The target was the right handed beta helix domain-containing protein from Marinimicrobia bacterium.

Target sequence: MLKVIIIMFSSFSALFSTTLQEAYNQSSSYEDYDKYVILNNETIYSGGLGIYEGNVFIDCNGATIDLQSGQGIWVYADEQYPSSLDIQECTITNGLYYGLSYGGISYGNVVNCNFHSTNFGIKLFDESNVSITNSIFINQQSMGIGVYTEEPIINGDYIVFWNNEDNCMENCPG

Starting minibinder: DFPLEMLQRVLAEVKRNRGDEEFIEAGEEVIEIAKKDDEETNKKIFFLFWAEGGNFAKTLEIIKAAQ

Backbone model:
């Protein structure tokens, strides 16, 4: 009963809306990526995404990801389940905790993304390793780019911050 | 049960972010339900969580309605 009802609700929801999770689920591998997600710039994609295995690429083509006051986009890796996210050309908004989070030993490149009105634009944990270029952080409730634990590696270039509570923990990359 | 472990890790992040008490309570309930279920079901709960925008309260509501 539980499994049937959960499947039915999930299928019904997918029929009436497009989510980032559904776009991820339907994507295929390409080159060195296990999931190669290409979005449509005329569509708003809702909800977050949890990545805990595989190398993922997301090209939003200018599309908006509306996180709907949810967790955000979450990337986590350890030695048993390596994972990464390269993401580009996205507008990411309306996240309760973050736009994008990298934890464990995850890594990736964030290129030409606009983080608008989330809590943290990008939030880094543990020993993650993230490169951020050509990106904008606007109206963040807590911080544009923040660090929580350990010493993540952050490299940045061509980054703009505007109207954030704080821009970065100590010094902004770039 | 890897999906369960991942749900637990996300909840820990919500607590570190000083998240809404209602959200934390819902997450704890989801975790307790997941501990009593099998890995296949927990993978569906994890995907449901993200499909609902990463929302423990909405996820719990749906799970309870299915019980």
């Amino acid at each position: 009963m539980l499994k049937v009802i959960i499947i039915m609700f999930s299928s019904f929801s997918a029929l009436f809306s497009t989510t980032l999770q559904e776009a991820y689920n339907q994507s295929s591998s390409y080159e060195d990526y296990d999931k190669y997600v290409i979005l449509n710039n005329e569509t708003i994609y809702s909800g977050g995404l949890g990545i805990y295995e595989g190398n993922v690429f997301i090209d939003c083509n200018g599309a908006t990801i509306d996180l709907q006051s949810g967790q955000g986009i979450w990337v986590y890796a350890d030695e048993q389940y390596p994972s990464s996210l390269d993401i580009q050309e996205c507008t990411i908004t309306n996240g309760l905790y973050y736009g994008l989070s990298y934890g464990g030993i995850s890594y990736g490149n964030v290129v030409n993304c606009n983080f608008h009105s989330t809590n943290f634009g990008i939030k880094l944990f543990d020993e993650s390793n993230v490169s951020i270029t050509n990106s904008i952080f606007i109206n963040q409730q807590s911080m544009g780019i923040g660090v929580y634990t350990e010493e993540p590696i952050i490299n940045g270039d061509y980054i703009v911050f505007w109207n954030n509570e704080d821009n970065c923990m100590e010094n902004c990359p770039g | 049960d890897f999906p369960l472990e991942m749900l637990q890790r996300v909840l820990a992040e919500v607590k570190r972010n000083r998240g809404d008490e209602e959200f934390i309570e819902a997450g704890e309930e989801v975790i307790e339900i997941a501990k009593k279920d099998d890995e296949e079901t927990n993978k569906k709960i994890f995907f449901l969580f993200w499909a609902e925008g990463g929302n423990f309260a909405k996820t719990l509501e749906i799970i309870k309605a299915a019980q």

All structures and binding outcomes described here were computed, not measured.

The first mutant, V10I/W50Y, ranked worse than the starting design, which remained the reference, the best design so far and the parent of the next mutant. The mutations lay in helices 1 and 3. Neither design could be placed reliably on the target, so contacts could not explain the loss.

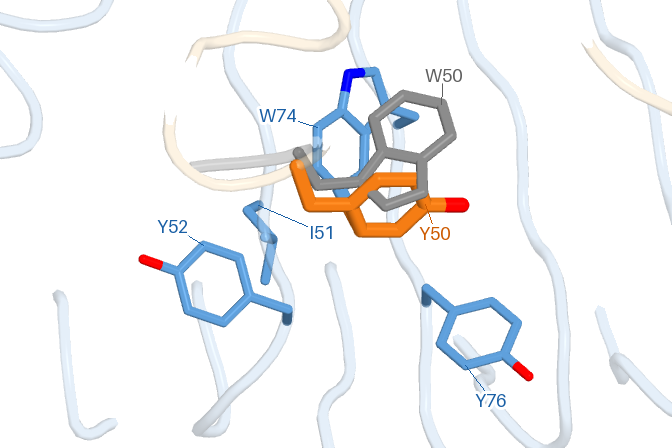
W50Y near target I51, Y52, W74 and Y76, with the old binder overlaid on the new pose, the old side chain in gray, the new in orange and target residues in blue. Dashes in these pictures mark polar contacts in a single prediction; the text counts only contacts that most of the models share.

A66I, in helix 4, also lowered predicted affinity. The binding mode remained uncertain and offered no structural explanation.

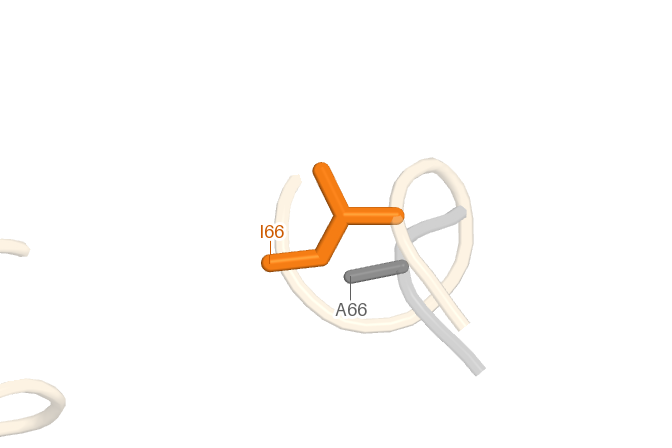
A66I, with the old binder overlaid on the new pose and no target residue close enough to draw.

R18Y/F46W gave a large predicted gain and became the reference. The binder now adopted a well-defined pose. In helix 1, Y18 lay against target Y97 and hydrogen-bonded to target K123. In helix 3, W46 rested on target G50, Y52 and W74 and hydrogen-bonded to the G50 backbone. Both side chains combine a broad ring with a polar group, which plausibly suited this aromatic surface, although their contributions could not be separated.

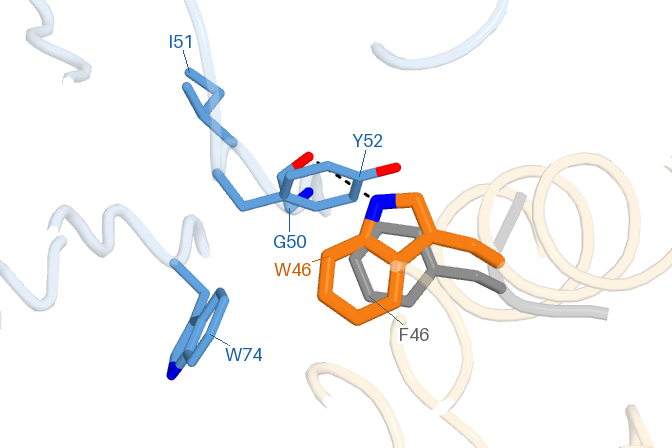
F46W with target G50, I51, Y52 and W74.

With F2W/F23L, predicted affinity fell sharply. In helix 1, W2 kept the packing of F2 against target Y52 and Y81 and added a hydrogen bond to target E53. In helix 2, F23 had grazed target L96 and Y97, whereas L23 grazed only Y97. The pose shifted, costing binder W46 its bond to target G50 and its packing against Y52, and binder G54 its backbone bond to target Q71. These losses probably outweighed the new bond.

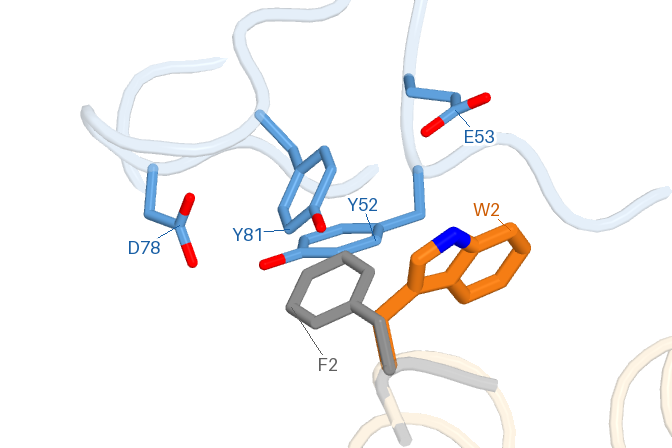
F2W with target Y52, E53, D78 and Y81.

D20L/W50S was far less likely to bind, by the model. The binder's loop residue D20 had only brushed target L96 and Y97. W50, however, had lain across target G48, L49, G50, Q71 and W74, its backbone hydrogen-bonded to that of G48. The mutant had no reliable placement, most plausibly because serine could not cover this patch, though D20L may have contributed.

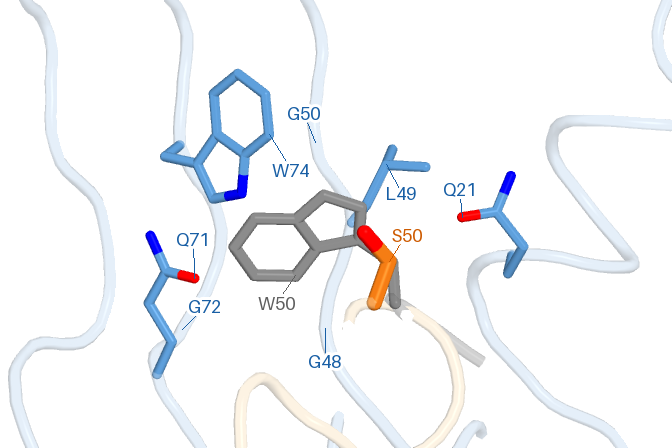
W50S with target Q21, G48, L49, G50, Q71, G72 and W74.

L48Q/W50V, both in helix 3, ranked far worse. Again the complex was poorly defined. Binder L48 had made no persistent target contact, which pointed to the exchange of a wide ring for a small, branched valine as the cause. An effect of glutamine on the binder's own fold could not be excluded.

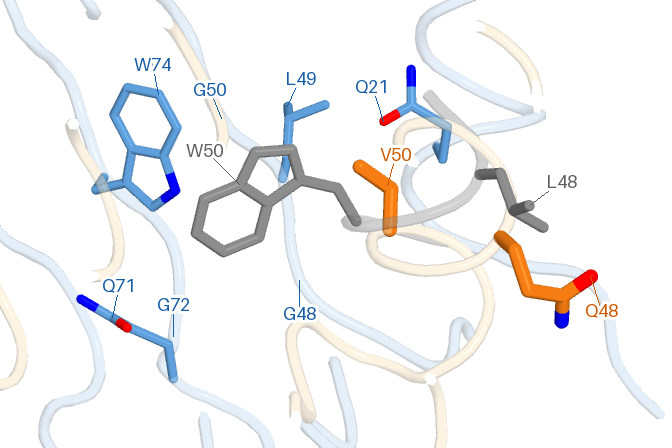
L48Q/W50V with target Q21, G48, L49, G50, Q71, G72 and W74.

W50M caused a large predicted loss. This mutation alone was enough to abolish the defined pose. Methionine is sizeable and hydrophobic, so the patch around target G48 and G50 seemed to need shape as well: glycines leave the backbone exposed, and a flat, rigid indole can cover it in a way that a flexible chain cannot.

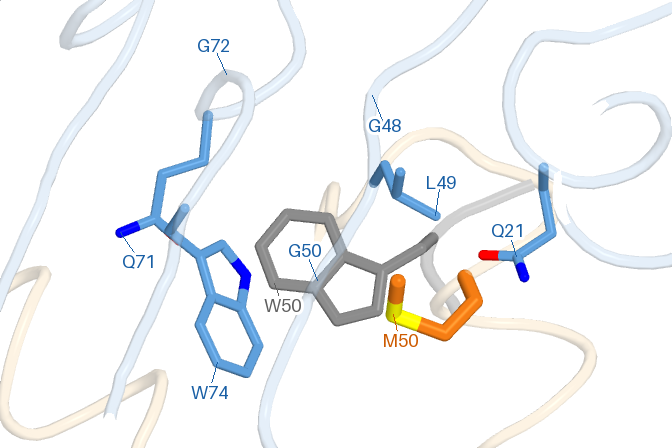
W50M with target Q21, G48, L49, G50, Q71, G72 and W74.

For M6I/W50Y, predicted affinity was much lower. M6, in helix 1, had nestled against target Y52, W74 and Y76, and the mutant could not be placed with confidence. A smaller aromatic ring at position 50 was thus insufficient in this pairing, though the branched isoleucine may also have fitted poorly.

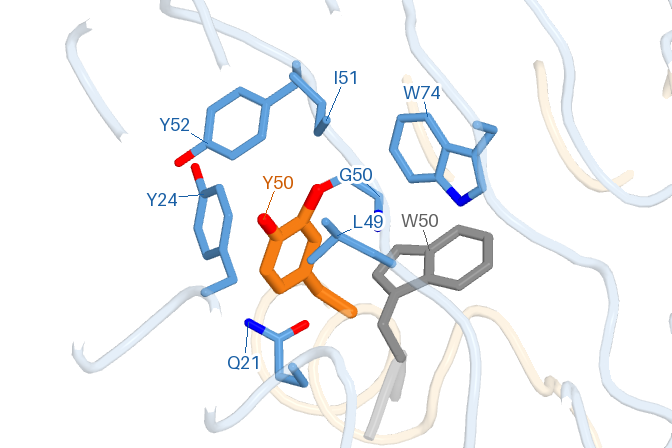
W50Y with target Q21, Y24, L49, G50, I51, Y52 and W74.

N17D/F47E ranked better and was carried forward. In helix 1, N17 had made only glancing contact with target K123, F125 and Y148, whereas D17 formed a salt bridge with K123. In helix 3, E47 lay against target Q21 as F47 had. The new charge pair was the likelier source of the gain, but neither mutation was tested alone.

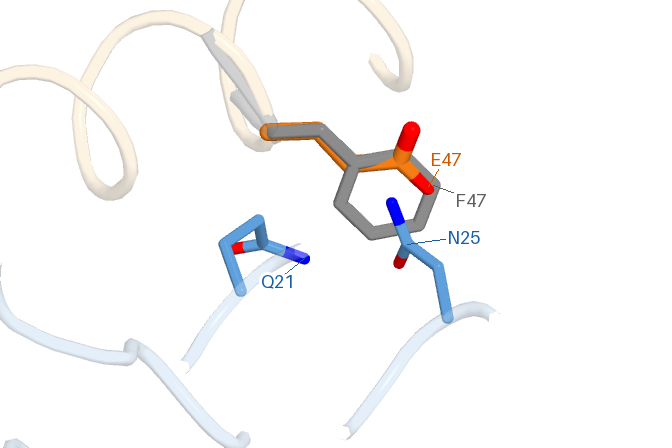
F47E with target Q21 and N25.

P3D lowered predicted affinity steeply. P3, early in helix 1, had skimmed target Y52, and D3 made no lasting contact. The binder moved, bringing its D17 against target Y148 but breaking the bond from its W46 to the target G50 backbone. Proline may have mattered more for setting the start of the helix than for its own contact.

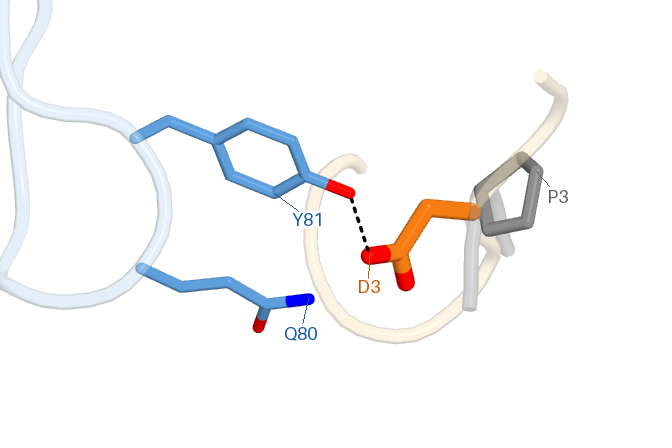
P3D near target Q80 and Y81, with the old binder overlaid on the new pose.

R9V/E13F, in helix 1, was less likely to bind, by the model. R9 and E13 had hydrogen-bonded to target Y76 and W74, respectively. Both replacements packed against these rings, and F13 also reached target F125, but neither could supply the bonds. Elsewhere, binder M6 lost contact with target W74, binder W50 with target Q71, and binder W46 lost its bond to target G50. Added hydrophobic surface apparently did not compensate.

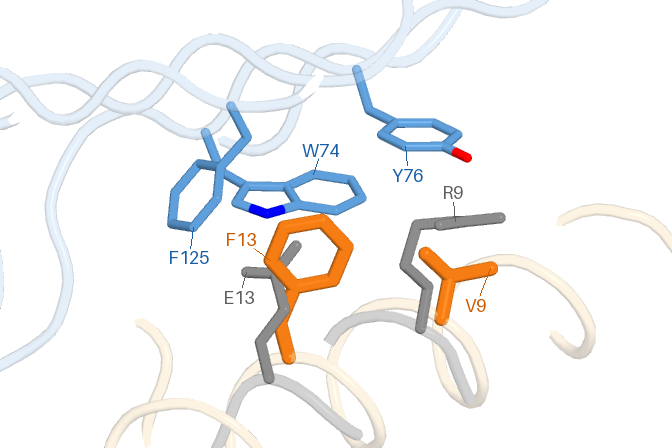
R9V/E13F with target W74, Y76 and F125.

E40A left predicted affinity essentially unchanged and was not retained. Consistent with this, neither side chain at this helix 3 position engaged the target persistently.

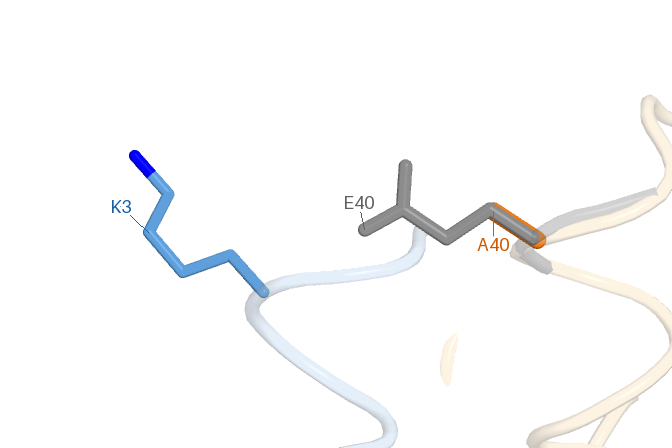
E40A with target K3.

Y18S/I62V produced a predicted loss. Serine gave up both the packing of Y18 against target Y97 and its hydrogen bond to target K123. In helix 4, V62 lost only the marginal contact of I62 with target I5 and F9, so removal of the tyrosine probably mattered more.

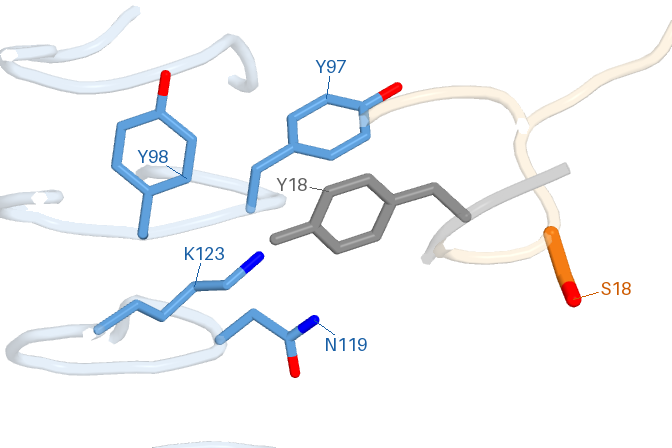
Y18S with target Y97, Y98, N119 and K123.

With F2R, predicted affinity rose, and this mutant became the reference. R2 preserved the packing against target Y52 and Y81 and added a salt bridge to target D78, while binder D20 gained a hydrogen bond to target Y97. Arginine can lie along aromatic rings while presenting a charged end, which may have suited this partly acidic site better than phenylalanine did.

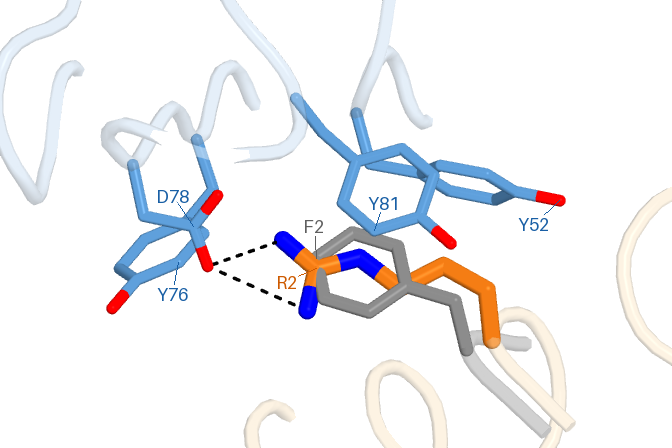
F2R with target Y52, Y76, D78 and Y81.

E13F/W50G ranked far worse. It removed both the glutamate that had bonded to target W74 and the indole that had covered target G48 to G50, and no dependable pose remained. Glycine may also have loosened helix 3. The effects were not separable, but the result agreed with the other replacements of W50.

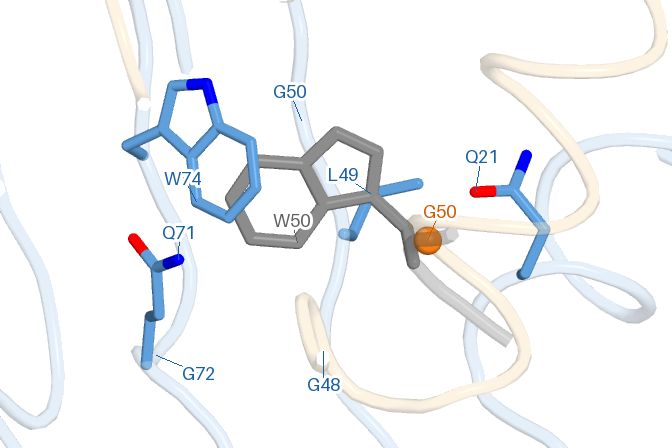
W50G with target Q21, G48, L49, G50, Q71, G72 and W74.

D1N/R2H ranked about level with the reference, which was kept. Neither residue at the binder's N-terminus held a target contact. H2 still lay against target Y52 and Y81 but lacked the salt bridge to D78. That bridge therefore appeared dispensable, and what arginine and histidine share, a polar side chain able to pack against tyrosines, may better explain the preference here.

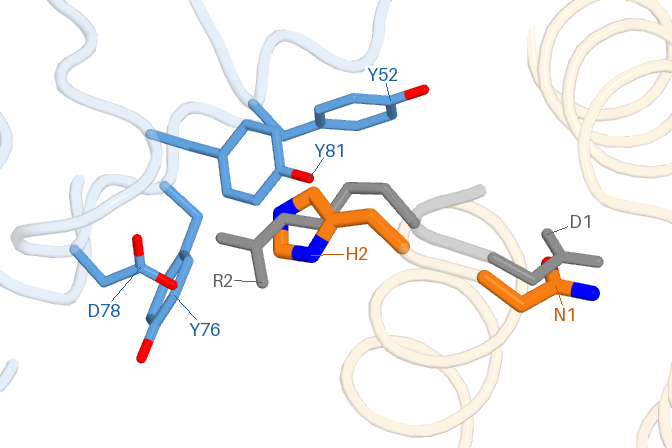
D1N/R2H with target Y52, Y76, D78 and Y81.

The best design overall was the F2R mutant, which carried F2R/N17D/R18Y/F46W/F47E relative to the start. It ranked far better than the starting design and had a confidently predicted interface.

Final minibinder: DRPLEMLQRVLAEVKRDYGDEEFIEAGEEVIEIAKKDDEETNKKIWELFWAEGGNFAKTLEIIKAAQ

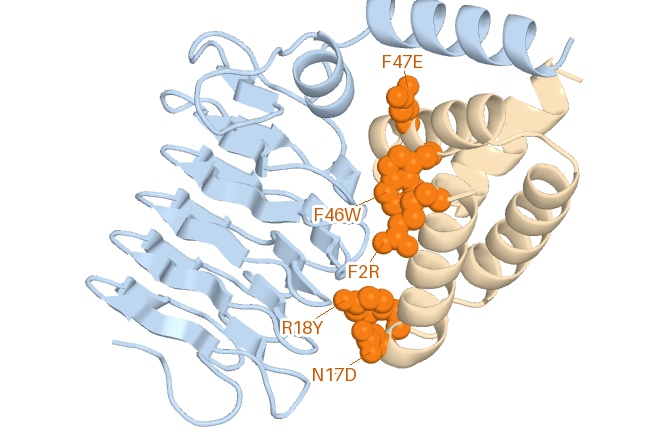
The final complex, with the target in pale blue, the binder in pale orange and the side chains that differ from the start as orange spheres.

Taken together, the predictions favored a binder that laid two helix 3 tryptophans, W46 and W50, over the target surface around G48, G50, Y52 and W74. The evidence was firmest for W50, since every mutant replacing it ranked worse, including the single mutation to methionine. Nearby, binder E47 and A51 rested against target Q21, and the backbones of binder G53 and G54 bonded to target Q71.

Along helix 1, the favored designs combined packing with polar bonds. Binder M6 and V10 supplied hydrophobic contact with target W74, while R9 and E13 bonded to target Y76 and W74. An acidic residue at binder position 17 and a tyrosine at 18 engaged target K123, with binder Y18, D20 and F23 gathered against target Y97. Much of this support came from paired mutations. Position 2 was best served by arginine or histidine against target Y52 and Y81.

The predictions argued against replacing W50 or putting aspartate in place of P3 and, less directly, against tryptophan at position 2, serine at 18 and hydrophobic residues at both 9 and 13. Mutants that gained a local contact while losing the bond between binder W46 and the target G50 backbone consistently ranked worse.